# An antibody Fv against a Cytophagales acyl carrier protein

The Fv covered a largely helical surface of acyl carrier protein from Cytophagales, where hydrophobic side chains lay among acidic residues and adjoining loops.

Target sequence: MYVSTTTSPAHSRPSIEQQVFRIISKRKAIRASRVRKTASLARDLRFDTVDVVDIILELERNFSIVIPDEVPLYTVGDFVRYVRDHAAAA

Starting Fv: VH: QVQLVQSGAEVKKPGSSVKVSCKASGGSFGRNVINWVRQAPGQGLEWMGGILPSFSLTNYAQKFQGRVTITADKSTSTAYMELSSLRSEDTAVYYCARVPVGLGGLGHGMDVWGQGTTVTVSS VL: QSVLTQPPSASGTPGQRVTISCSGSSSNIGRGGVNWYQQLPGTAPKLLIYDNNKRPSGVPDRFSGSKSGTSASLAISGLQSEDEADYYCAAVDSSTTDPVFGGGIKLTVL

Computed backbone of the complex, before any changes:
Amino acid sequence: MYVSTTTSPAHSRPSIEQQVFRIISKRKAIRASRVRKTASLARDLRFDTVDVVDIILELERNFSIVIPDEVPLYTVGDFVRYVRDHAAAA
Amino acid sequence: QVQLVQSGAEVKKPGSSVKVSCKASGGSFGRNVINWVRQAPGQGLEWMGGILPSFSLTNYAQKFQGRVTITADKSTSTAYMELSSLRSEDTAVYYCARVPVGLGGLGHGMDVWGQGTTVTVSS
Amino acid sequence: QSVLTQPPSASGTPGQRVTISCSGSSSNIGRGGVNWYQQLPGTAPKLLIYDNNKRPSGVPDRFSGSKSGTSASLAISGLQSEDEADYYCAAVDSSTTDPVFGGGIKLTVL
């Protein structure tokens, strides 16, 4: 007798941190272990202007946020903090 | 409305350098990529490099690596492009153009262009 | 030696529809959005189309863009004499992360 549950299994969503890490690591096929909150996009991950344009667009799109020009965003942690503080209550 | 206003035309000798300015007004400066694109007489558009001032990021076309330096001064909303070791084939109109960043943006489209700066290299 | 290839010229008469082509590769047009620029004689380029088929505010809807595979097209319907210009396609090349342009196509309105 086949028994099937109709309830969706409980699942944890990736944390905001995990989602931001994934978005950033996609840009240059960077090992996930190198994407740390203290990592500088420019100095440590060696991103260029095109990468950052794409990252900001993807973050704004995925989290339905606007990242204003005056927000200082230097490290991965800066992005995580901003998204965590401003993403719509989900 | 955003405008980019460039410095005036220049006549230079081979071996010298030129520094062209691009002043932004009517919008934010720090989170726009400012690209530099040149056009030799009768020729097409050629990307040279760009800067994203808020992140202190630059990138350069390989052809110009080592000869071009792109900088920005956020306090005056001005980007600069300096091209060294000038040759006659560097005679061109040099444009700055912006790429806005964020939602509602234009992908990698350069939506506002400066008026162009003619640089003539002759002996 | 443009990364993106365009024919050097095209022509049409007022009221016609013309199509301008641009060929690239899987590392540029095949992967990302295509932009189109119009350059009237003696002027700076103007963004006409972005992200394959979107128009910035102020660009008439008689300009339209499309993409198929590694090729892109700009269509101009109801051709007008003021459309006589050079037209450039552009994209980001993923191998360098550099913006790249086509060689440009001179459109003559007869």
């Amino acid at each position: 007798m086949y028994v099937s549950t109709t309830t969706s299994p409980a699942h944890s969503r990736p944390s905001i941190e995990q989602q931001v890490f994934r978005i950033i690591s996609k840009r240059k096929a960077i090992r996930a272990s190198r994407v740390r909150k203290t990592a500088s996009l420019a100095r440590d991950l060696r991103f260029d202007t095109v990468d950052v344009v794409d990252i900001i667009l993807e973050l704004e799109r995925n989290f339905s946020i606007v990242i204003p020009d005056e927000v200082p965003l230097y490290t991965v942690g800066d992005f995580v903090r901003y998204v965590r503080d401003h993403a719509a209550a989900a | 409305q955003v405008q980019l206003v460039q410095s005036g035309a220049e006549v230079k000798k081979p071996g010298s350098s030129v520094k062209v300015s691009c002043k932004a007004s009517g919008g934010s400066f720090g989170r726009n990529v400012i690209n530099w694109v040149r056009q030799a007489p009768g020729q097409g558009l050629e990307w040279m490099g760009g800067i994203l001032p808020s992140f202190s990021l630059t990138n350069y076309a390989q052809k110009f690596q080592g000869r071009v330096t792109i900088t920005a001064d956020k306090s005056t909303s001005t980007a600069y492009m300096e091209l060294s070791s000038l040759r006659s084939e560097d005679t061109a109109v040099y444009y700055c153009a912006r790429v806005p960043v964020g939602l509602g943006g234009l992908g990698h489209g350069m939506d506002v262009w400066g008026q162009g700066t003619t640089v003539t290299v002759s002996s | 030696q443009s990364v993106l290839t365009q024919p050097p010229s095209a022509s049409g008469t007022p009221g016609q529809r013309v199509t301008i082509s641009c060929s690239g590769s899987s590392s540029n047009i095949g992967r990302g959005g295509v932009n189109w620029y119009q350059q009237l004689p003696g002027t700076a380029p103007k963004l006409l189309i972005y992200d394959n088929n979107k128009r910035p505010s102020g660009v008439p809807d008689r300009f339209s863009g499309s993409k198929s595979g590694t090729s892109a097209s700009l269509a101009i319907s109801g051709l007008q004499s003021e459309d006589e210009a050079d037209y450039y396609c552009a994209a980001v090349d993923s191998s360098t992360t550099d913006p790249v342009f086509g060689g440009g196509i001179k459109l003559t309105v007869l």

All structures and outcomes came from computation, not from experiment. Binder residues carry the prefix HC (heavy chain) or LC (light chain), and unprefixed residues belong to the target. Numbering is sequential along each chain. Each mutant was built from and compared with the best design so far, the template, which was retained unless stated otherwise.

## The Asp48 and Thr49 edge

Combining HC Leu52→Tyr and HC Leu57→Met gave a large predicted loss. Both CDR-H2 leucines had rested against Thr49 and Val52, with HC Leu57 also reaching Ala42 and Asp48. The mutant could not be placed reliably, so crowding by tyrosine was only a possible explanation.

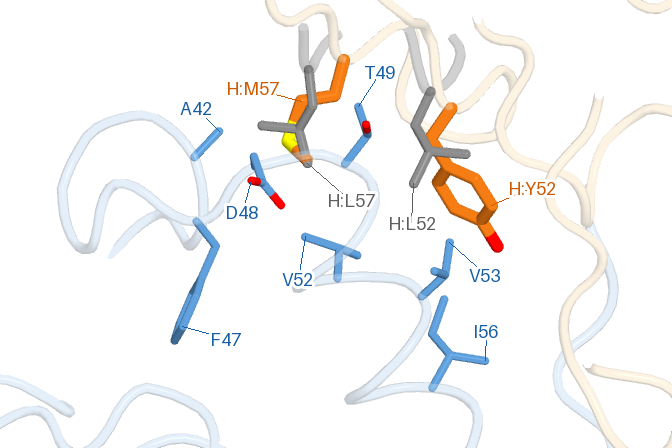
HC Leu52→Tyr and HC Leu57→Met near Asp48, Thr49 and Val52, with old side chains gray, new ones orange and target residues blue. Here and below, any dashes link polar atoms that lie close in one sampled model; the text counts only contacts that most of the models share.

LC Thr97→Ser brought a predicted gain and entered the template. In CDR-L3, serine kept the hydrogen bond to Asp48 but gave up packing against Val50, suggesting that the hydroxyl mattered more than the methyl. The contacts did not explain the gain itself.

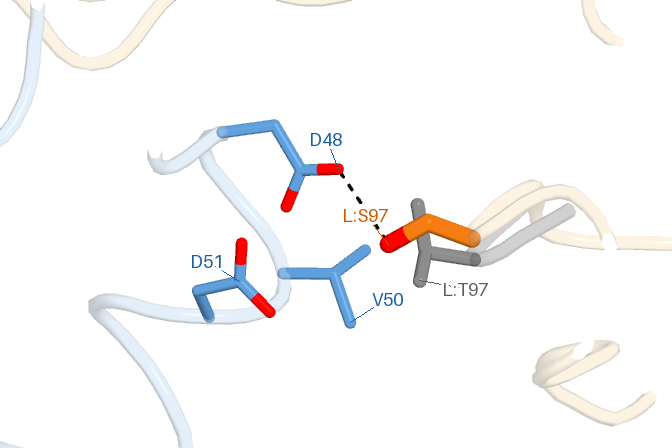
LC Thr97→Ser beside Asp48, Val50 and Asp51.

## The charged rim and CDR-H2

HC Gly30→Ser with LC Asp51→Glu produced a predicted gain, and both swaps were carried forward. HC residue 30, in CDR-H1, lost its backbone hydrogen bond to Asp69. In CDR-L2, the longer glutamate formed a salt bridge with Arg61 where aspartate had made no stable contact, a plausible but unisolated source of the gain.

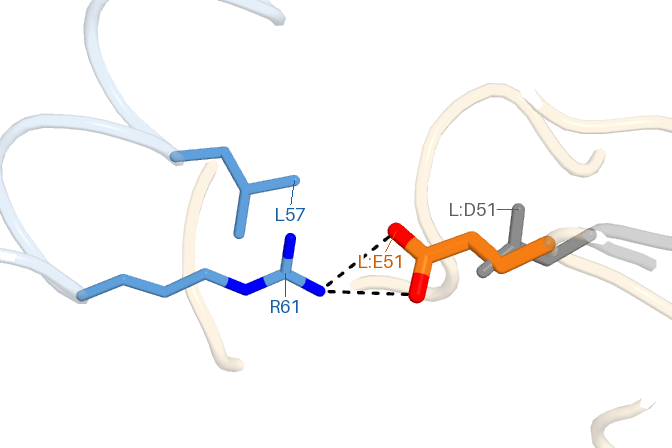
LC Asp51→Glu beside target Leu57 and Arg61.

A large predicted loss followed HC Gly50→Glu. This CDR-H2 glycine had only grazed Thr49, and the mutant had no dependable pose. There was probably little room for a long, charged side chain.

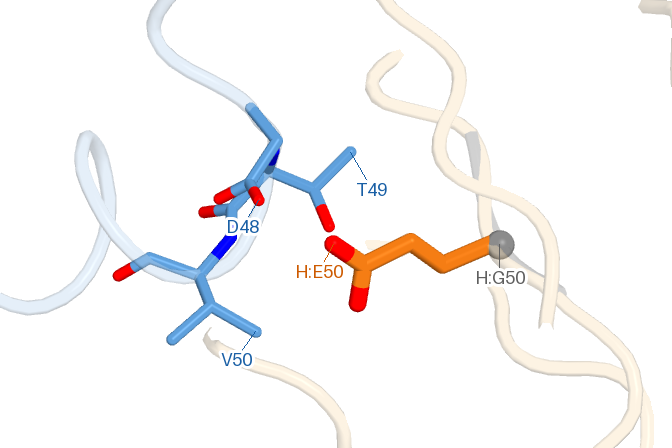
HC Gly50→Glu, laid onto the template's pose, near Asp48, Thr49 and Val50.

HC Ser28→Lys together with HC Phe55→Ile led to a predicted loss. The first swap removed a CDR-H1 hydrogen bond to Asp69. The second traded CDR-H2 ring packing against Val52, Ile56, Leu73 and Phe79 for a backbone hydrogen bond to Tyr74. The Fv shifted, perhaps because the ring had anchored it.

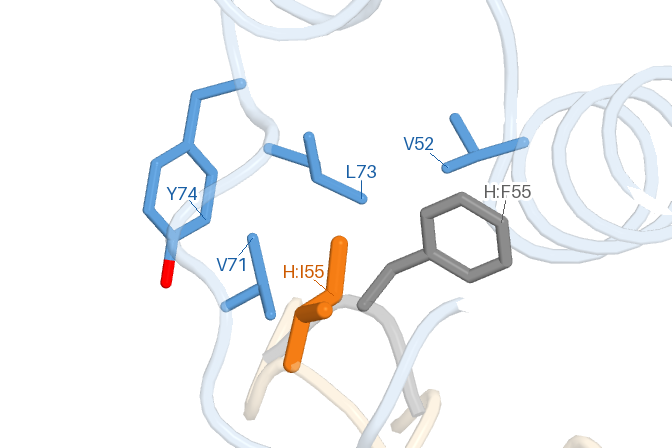
HC Phe55→Ile near Val52, Leu73 and Tyr74, with the template laid onto the mutant's pose.

## The helix beneath CDR-H3 and the Asp69 loop

The combination of HC Ser30→Asp, HC Ile51→Leu and HC His108→Asp caused a large predicted loss. HC residue 30 lost its faint contact with Asp69, while HC residue 51 still only brushed Thr49. The histidine had covered Val50 and Val53 and hydrogen-bonded to Asp54. Its replacement set a negative charge beside Asp54, making repulsion a likely contributor.

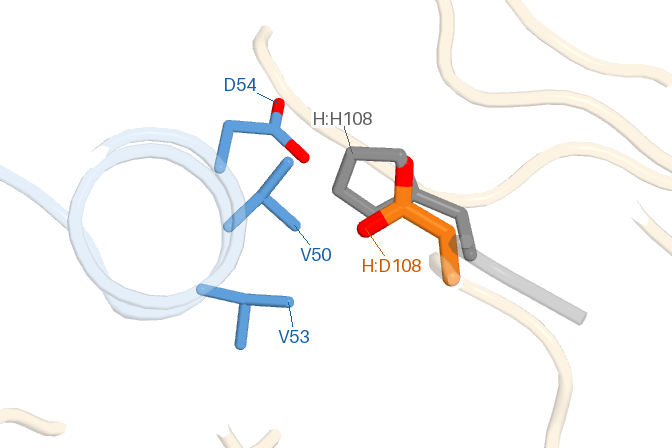
HC His108→Asp beside Val50, Val53 and Asp54.

For HC Arg31→Asn with HC Gly102→Lys, the predicted loss was large. Asparagine still lay against Asp69 but lacked arginine's salt bridge to it and hydrogen bond to the Pro68 backbone. Lysine, like the glycine before it, made only glancing contacts, forming no compensating salt bridge with Glu60 or Asp69.

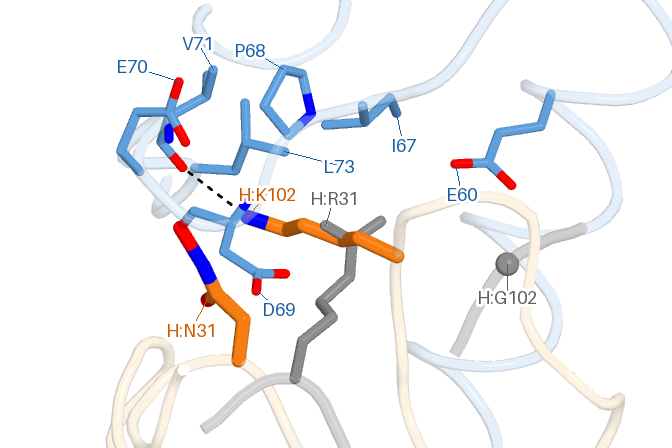
HC Arg31→Asn and HC Gly102→Lys near Glu60, Ile67, Pro68 and Asp69.

Pairing HC Arg31→Asn with HC Leu103→Gly gave a predicted loss. Asparagine again forfeited arginine's polar bonds. Glycine kept the backbone hydrogen bond to Glu60 but shed leucine's packing against Glu60 and Arg61, so either swap could have contributed.

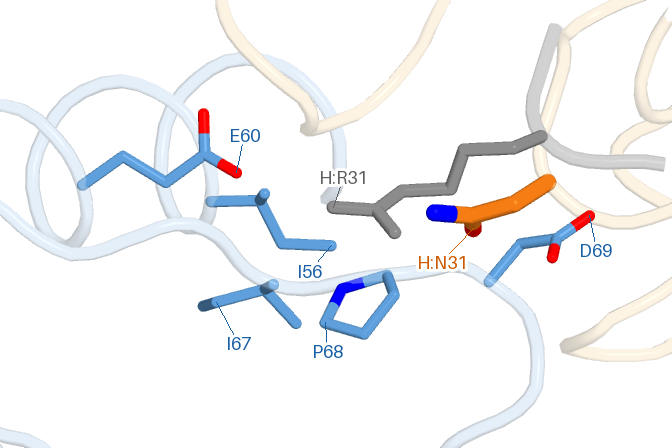
HC Arg31→Asn near Ile67, Pro68 and Asp69.

HC Val99→Arg resulted in a large predicted loss. Valine had sat against Val53, and no trustworthy pose emerged with arginine. A bulky, charged group presumably suited this hydrophobic spot poorly, despite Asp54 nearby.

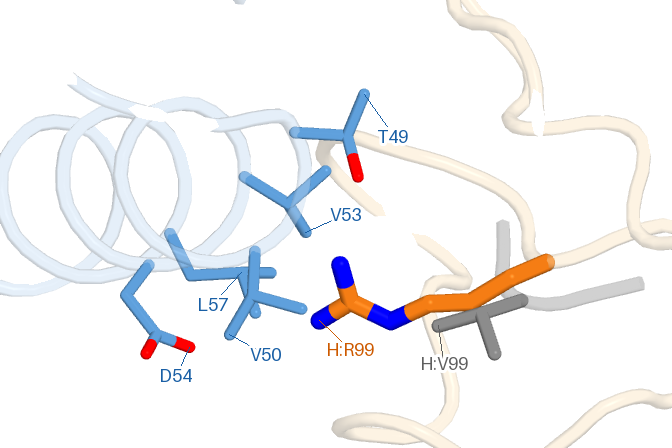
HC Val99→Arg near Val50, Val53 and Asp54.

A loss was predicted for HC Val101→Tyr. Tyrosine kept valine's contact with Ile56 and added Val53, but HC Val99 lost its own contact with Val53, and HC Leu57 parted from Asp48. The ring apparently gained packing at the expense of other residues.

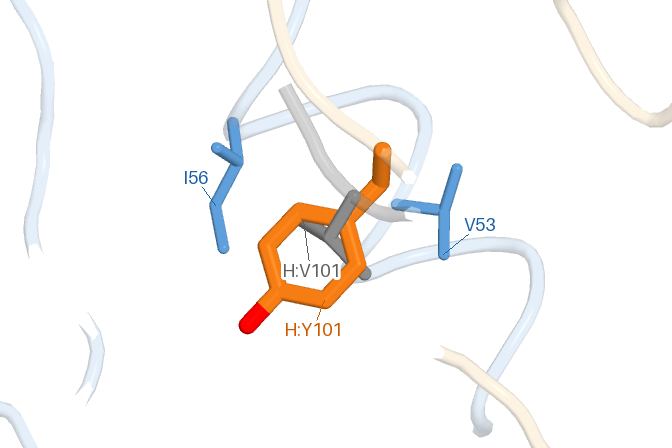
HC Val101→Tyr beside Val53 and Ile56.

HC Leu103→Asp incurred a large predicted loss. Leucine's packing against Glu60 and Arg61 vanished, along with its backbone hydrogen bond to Glu60. The Fv moved, separating HC Phe55 from Phe79, HC Val99 from Val53 and HC Val101 from Ile56. Repulsion from Glu60 may have driven the shift.

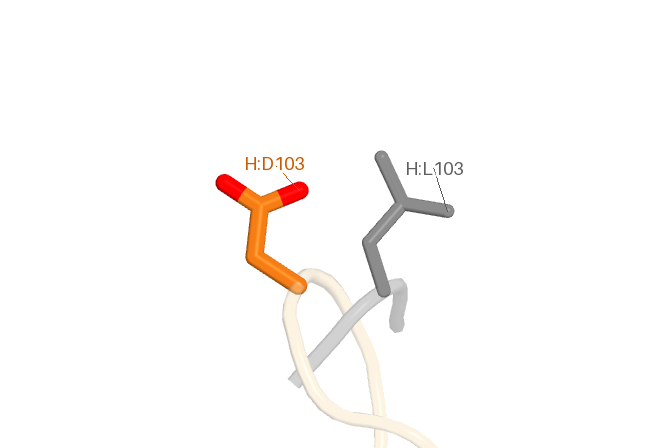
HC Leu103→Asp, with the template laid onto the mutant's pose.

Together, HC Arg31→Leu, HC Leu57→Ile and HC Leu103→Gly yielded a predicted gain, and all three joined the template. HC Leu31 replaced arginine's salt bridge and Pro68 bond with packing against Ile67 and a backbone hydrogen bond to Asp69. Asp69 also bonded to the HC Ser30 backbone in place of HC Ser28. HC Ile57 kept Ala42, Asp48 and Thr49 but released Val52, while HC Gly103 retained only its Glu60 bond. Leucine's fit against Ile67 may have helped, although no swap was isolated.

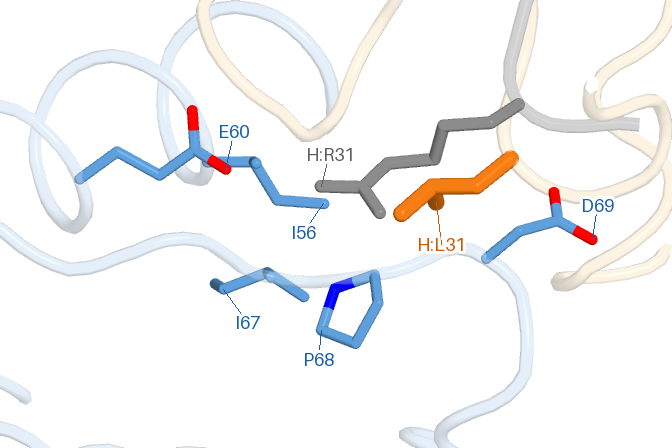
HC Arg31→Leu near Ile56, Ile67 and Asp69.

HC Gly103→Ser plus HC Gly105→Asp registered a predicted loss. Where glycine had barely reached the helix, HC Asp105 packed against target Leu57 and formed a salt bridge with Arg61. However, HC Ser103 lacked the backbone bond to Glu60, and HC Val99 left Val53, which seemingly outweighed the new contacts.

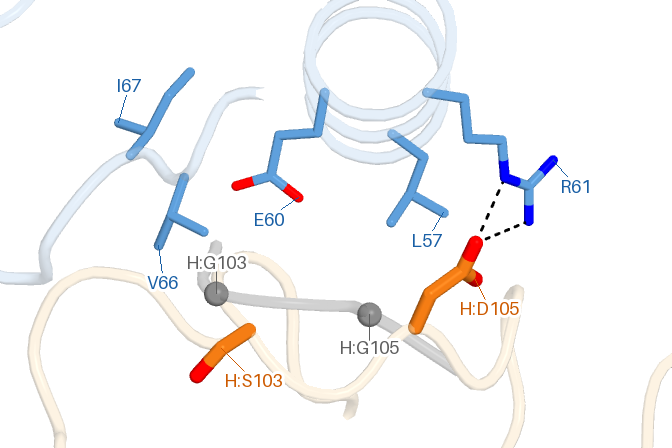
HC Gly103→Ser and HC Gly105→Asp near target Leu57, Glu60, Arg61 and Val66.

## The hydrophobic patch and surrounding contacts

With HC Phe55→Ala and HC Ile57→Met came a large predicted loss. Alanine abandoned the patch of Val52, Ile56, Leu73 and Phe79 and merely skimmed Tyr74. Methionine added Phe47 and Val52 to isoleucine's contacts, but HC Asn59 lost a hydrogen bond to the Thr49 backbone. The extra packing apparently could not replace the ring.

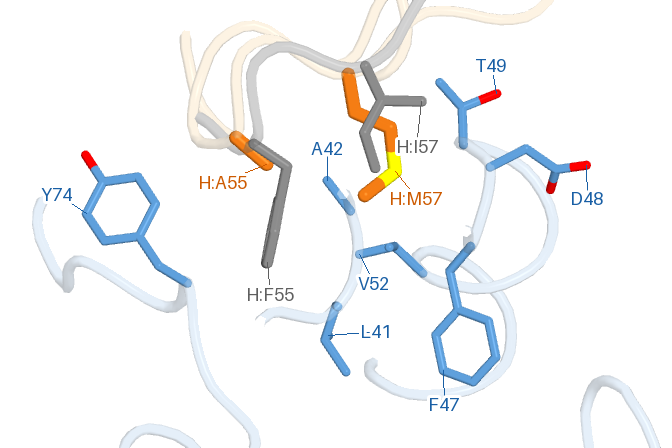
HC Phe55→Ala and HC Ile57→Met near Ala42, Phe47, Val52 and Tyr74.

The mutant carrying HC Leu31→Arg, HC His108→Tyr and LC Pro99→Arg showed a large predicted loss. HC Arg31 exchanged Ile67 packing for hydrogen bonds to the backbones of Ile67, Pro68 and Val71, and the CDR-H1 backbone bonds to Asp69 disappeared. Tyrosine preserved histidine's contacts, although HC Val99 lost Val53. LC Arg99 just reached Thr49, whereas proline had made no lasting contact. No single cause could be identified.

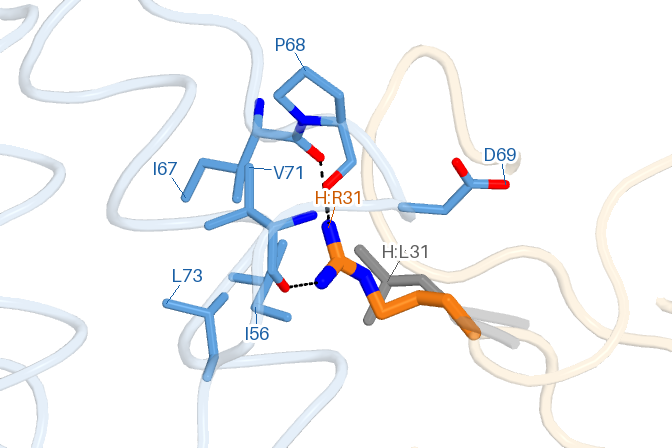
HC Leu31→Arg near Ile67, Pro68, Asp69 and Val71.

HC Leu31→Arg, HC Ile57→Leu and LC Ser97→Gly jointly produced a large predicted loss. Arginine rearranged the CDR-H1 contacts as before, and HC Leu57 added Phe47 while HC Asn59 lost its bond to the Thr49 backbone. Glycine removed the hydrogen bond to Asp48. Because earlier templates had accommodated both HC residues, the missing serine hydroxyl was a reasonable but unproven suspect.

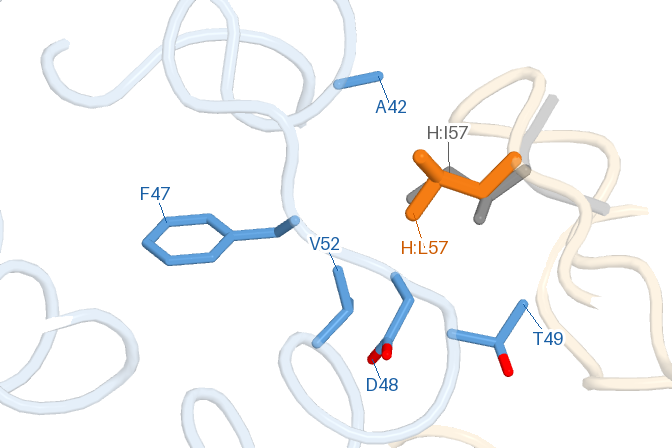
HC Ile57→Leu near Ala42, Phe47, Asp48 and Thr49.

HC Ser30→Phe with HC Gly105→Ala gave a predicted loss. Phenylalanine kept the backbone bond to Asp69, alanine turned a marginal contact with target Leu57 into packing, and HC Ser28 regained its Asp69 hydrogen bond. These contacts did not account for the loss.

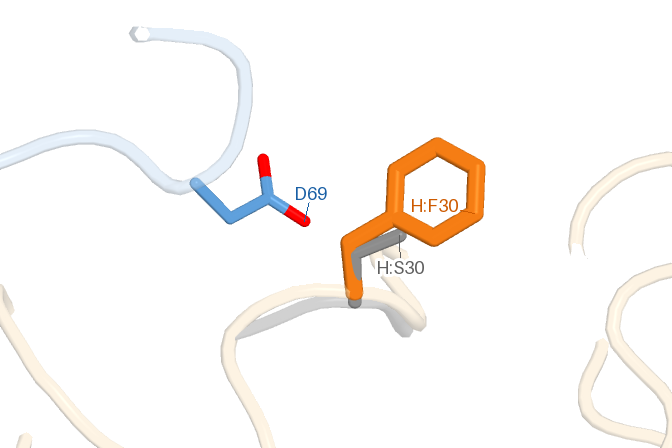
HC Ser30→Phe beside Asp69.

## The interface as a whole

The best design carried HC Gly30→Ser, HC Arg31→Leu, HC Leu57→Ile, HC Leu103→Gly, LC Asp51→Glu and LC Thr97→Ser. It showed a large predicted gain over the starting Fv, with a confidently modelled interface.

Final Fv: VH: QVQLVQSGAEVKKPGSSVKVSCKASGGSFSLNVINWVRQAPGQGLEWMGGILPSFSITNYAQKFQGRVTITADKSTSTAYMELSSLRSEDTAVYYCARVPVGGGGLGHGMDVWGQGTTVTVSS VL: QSVLTQPPSASGTPGQRVTISCSGSSSNIGRGGVNWYQQLPGTAPKLLIYENNKRPSGVPDRFSGSKSGTSASLAISGLQSEDEADYYCAAVDSSTSDPVFGGGIKLTVL

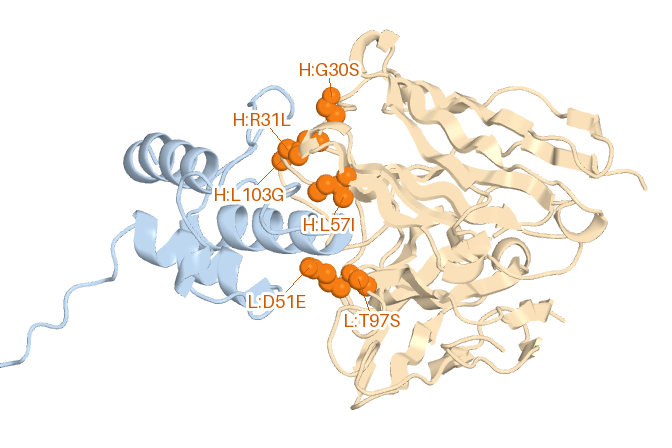
The final complex, with the target pale blue, the Fv pale orange and side chains differing from the start as orange spheres.

The predictions favored a closely fitted hydrophobic center: an aromatic ring at HC 55 against Val52, Ile56, Leu73 and Phe79, compact valines at HC 99 and HC 101 over Val53 and Ile56, and branched aliphatic residues at HC 52 and HC 57 beside Thr49.

Around that center they favored a small hydroxyl at LC 97 for Asp48, histidine at HC 108 for Asp54, glutamate at LC 51 for Arg61 and leucine at HC 31 for Ile67, with backbone hydrogen bonds serving Glu60 and Asp69. Many of these preferences rested on combined swaps.

The predictions disfavored acidic side chains facing Asp54 or Glu60, long charged residues at HC 50 and HC 99, extra bulk at HC 101, and new contacts obtained at the cost of the central packing.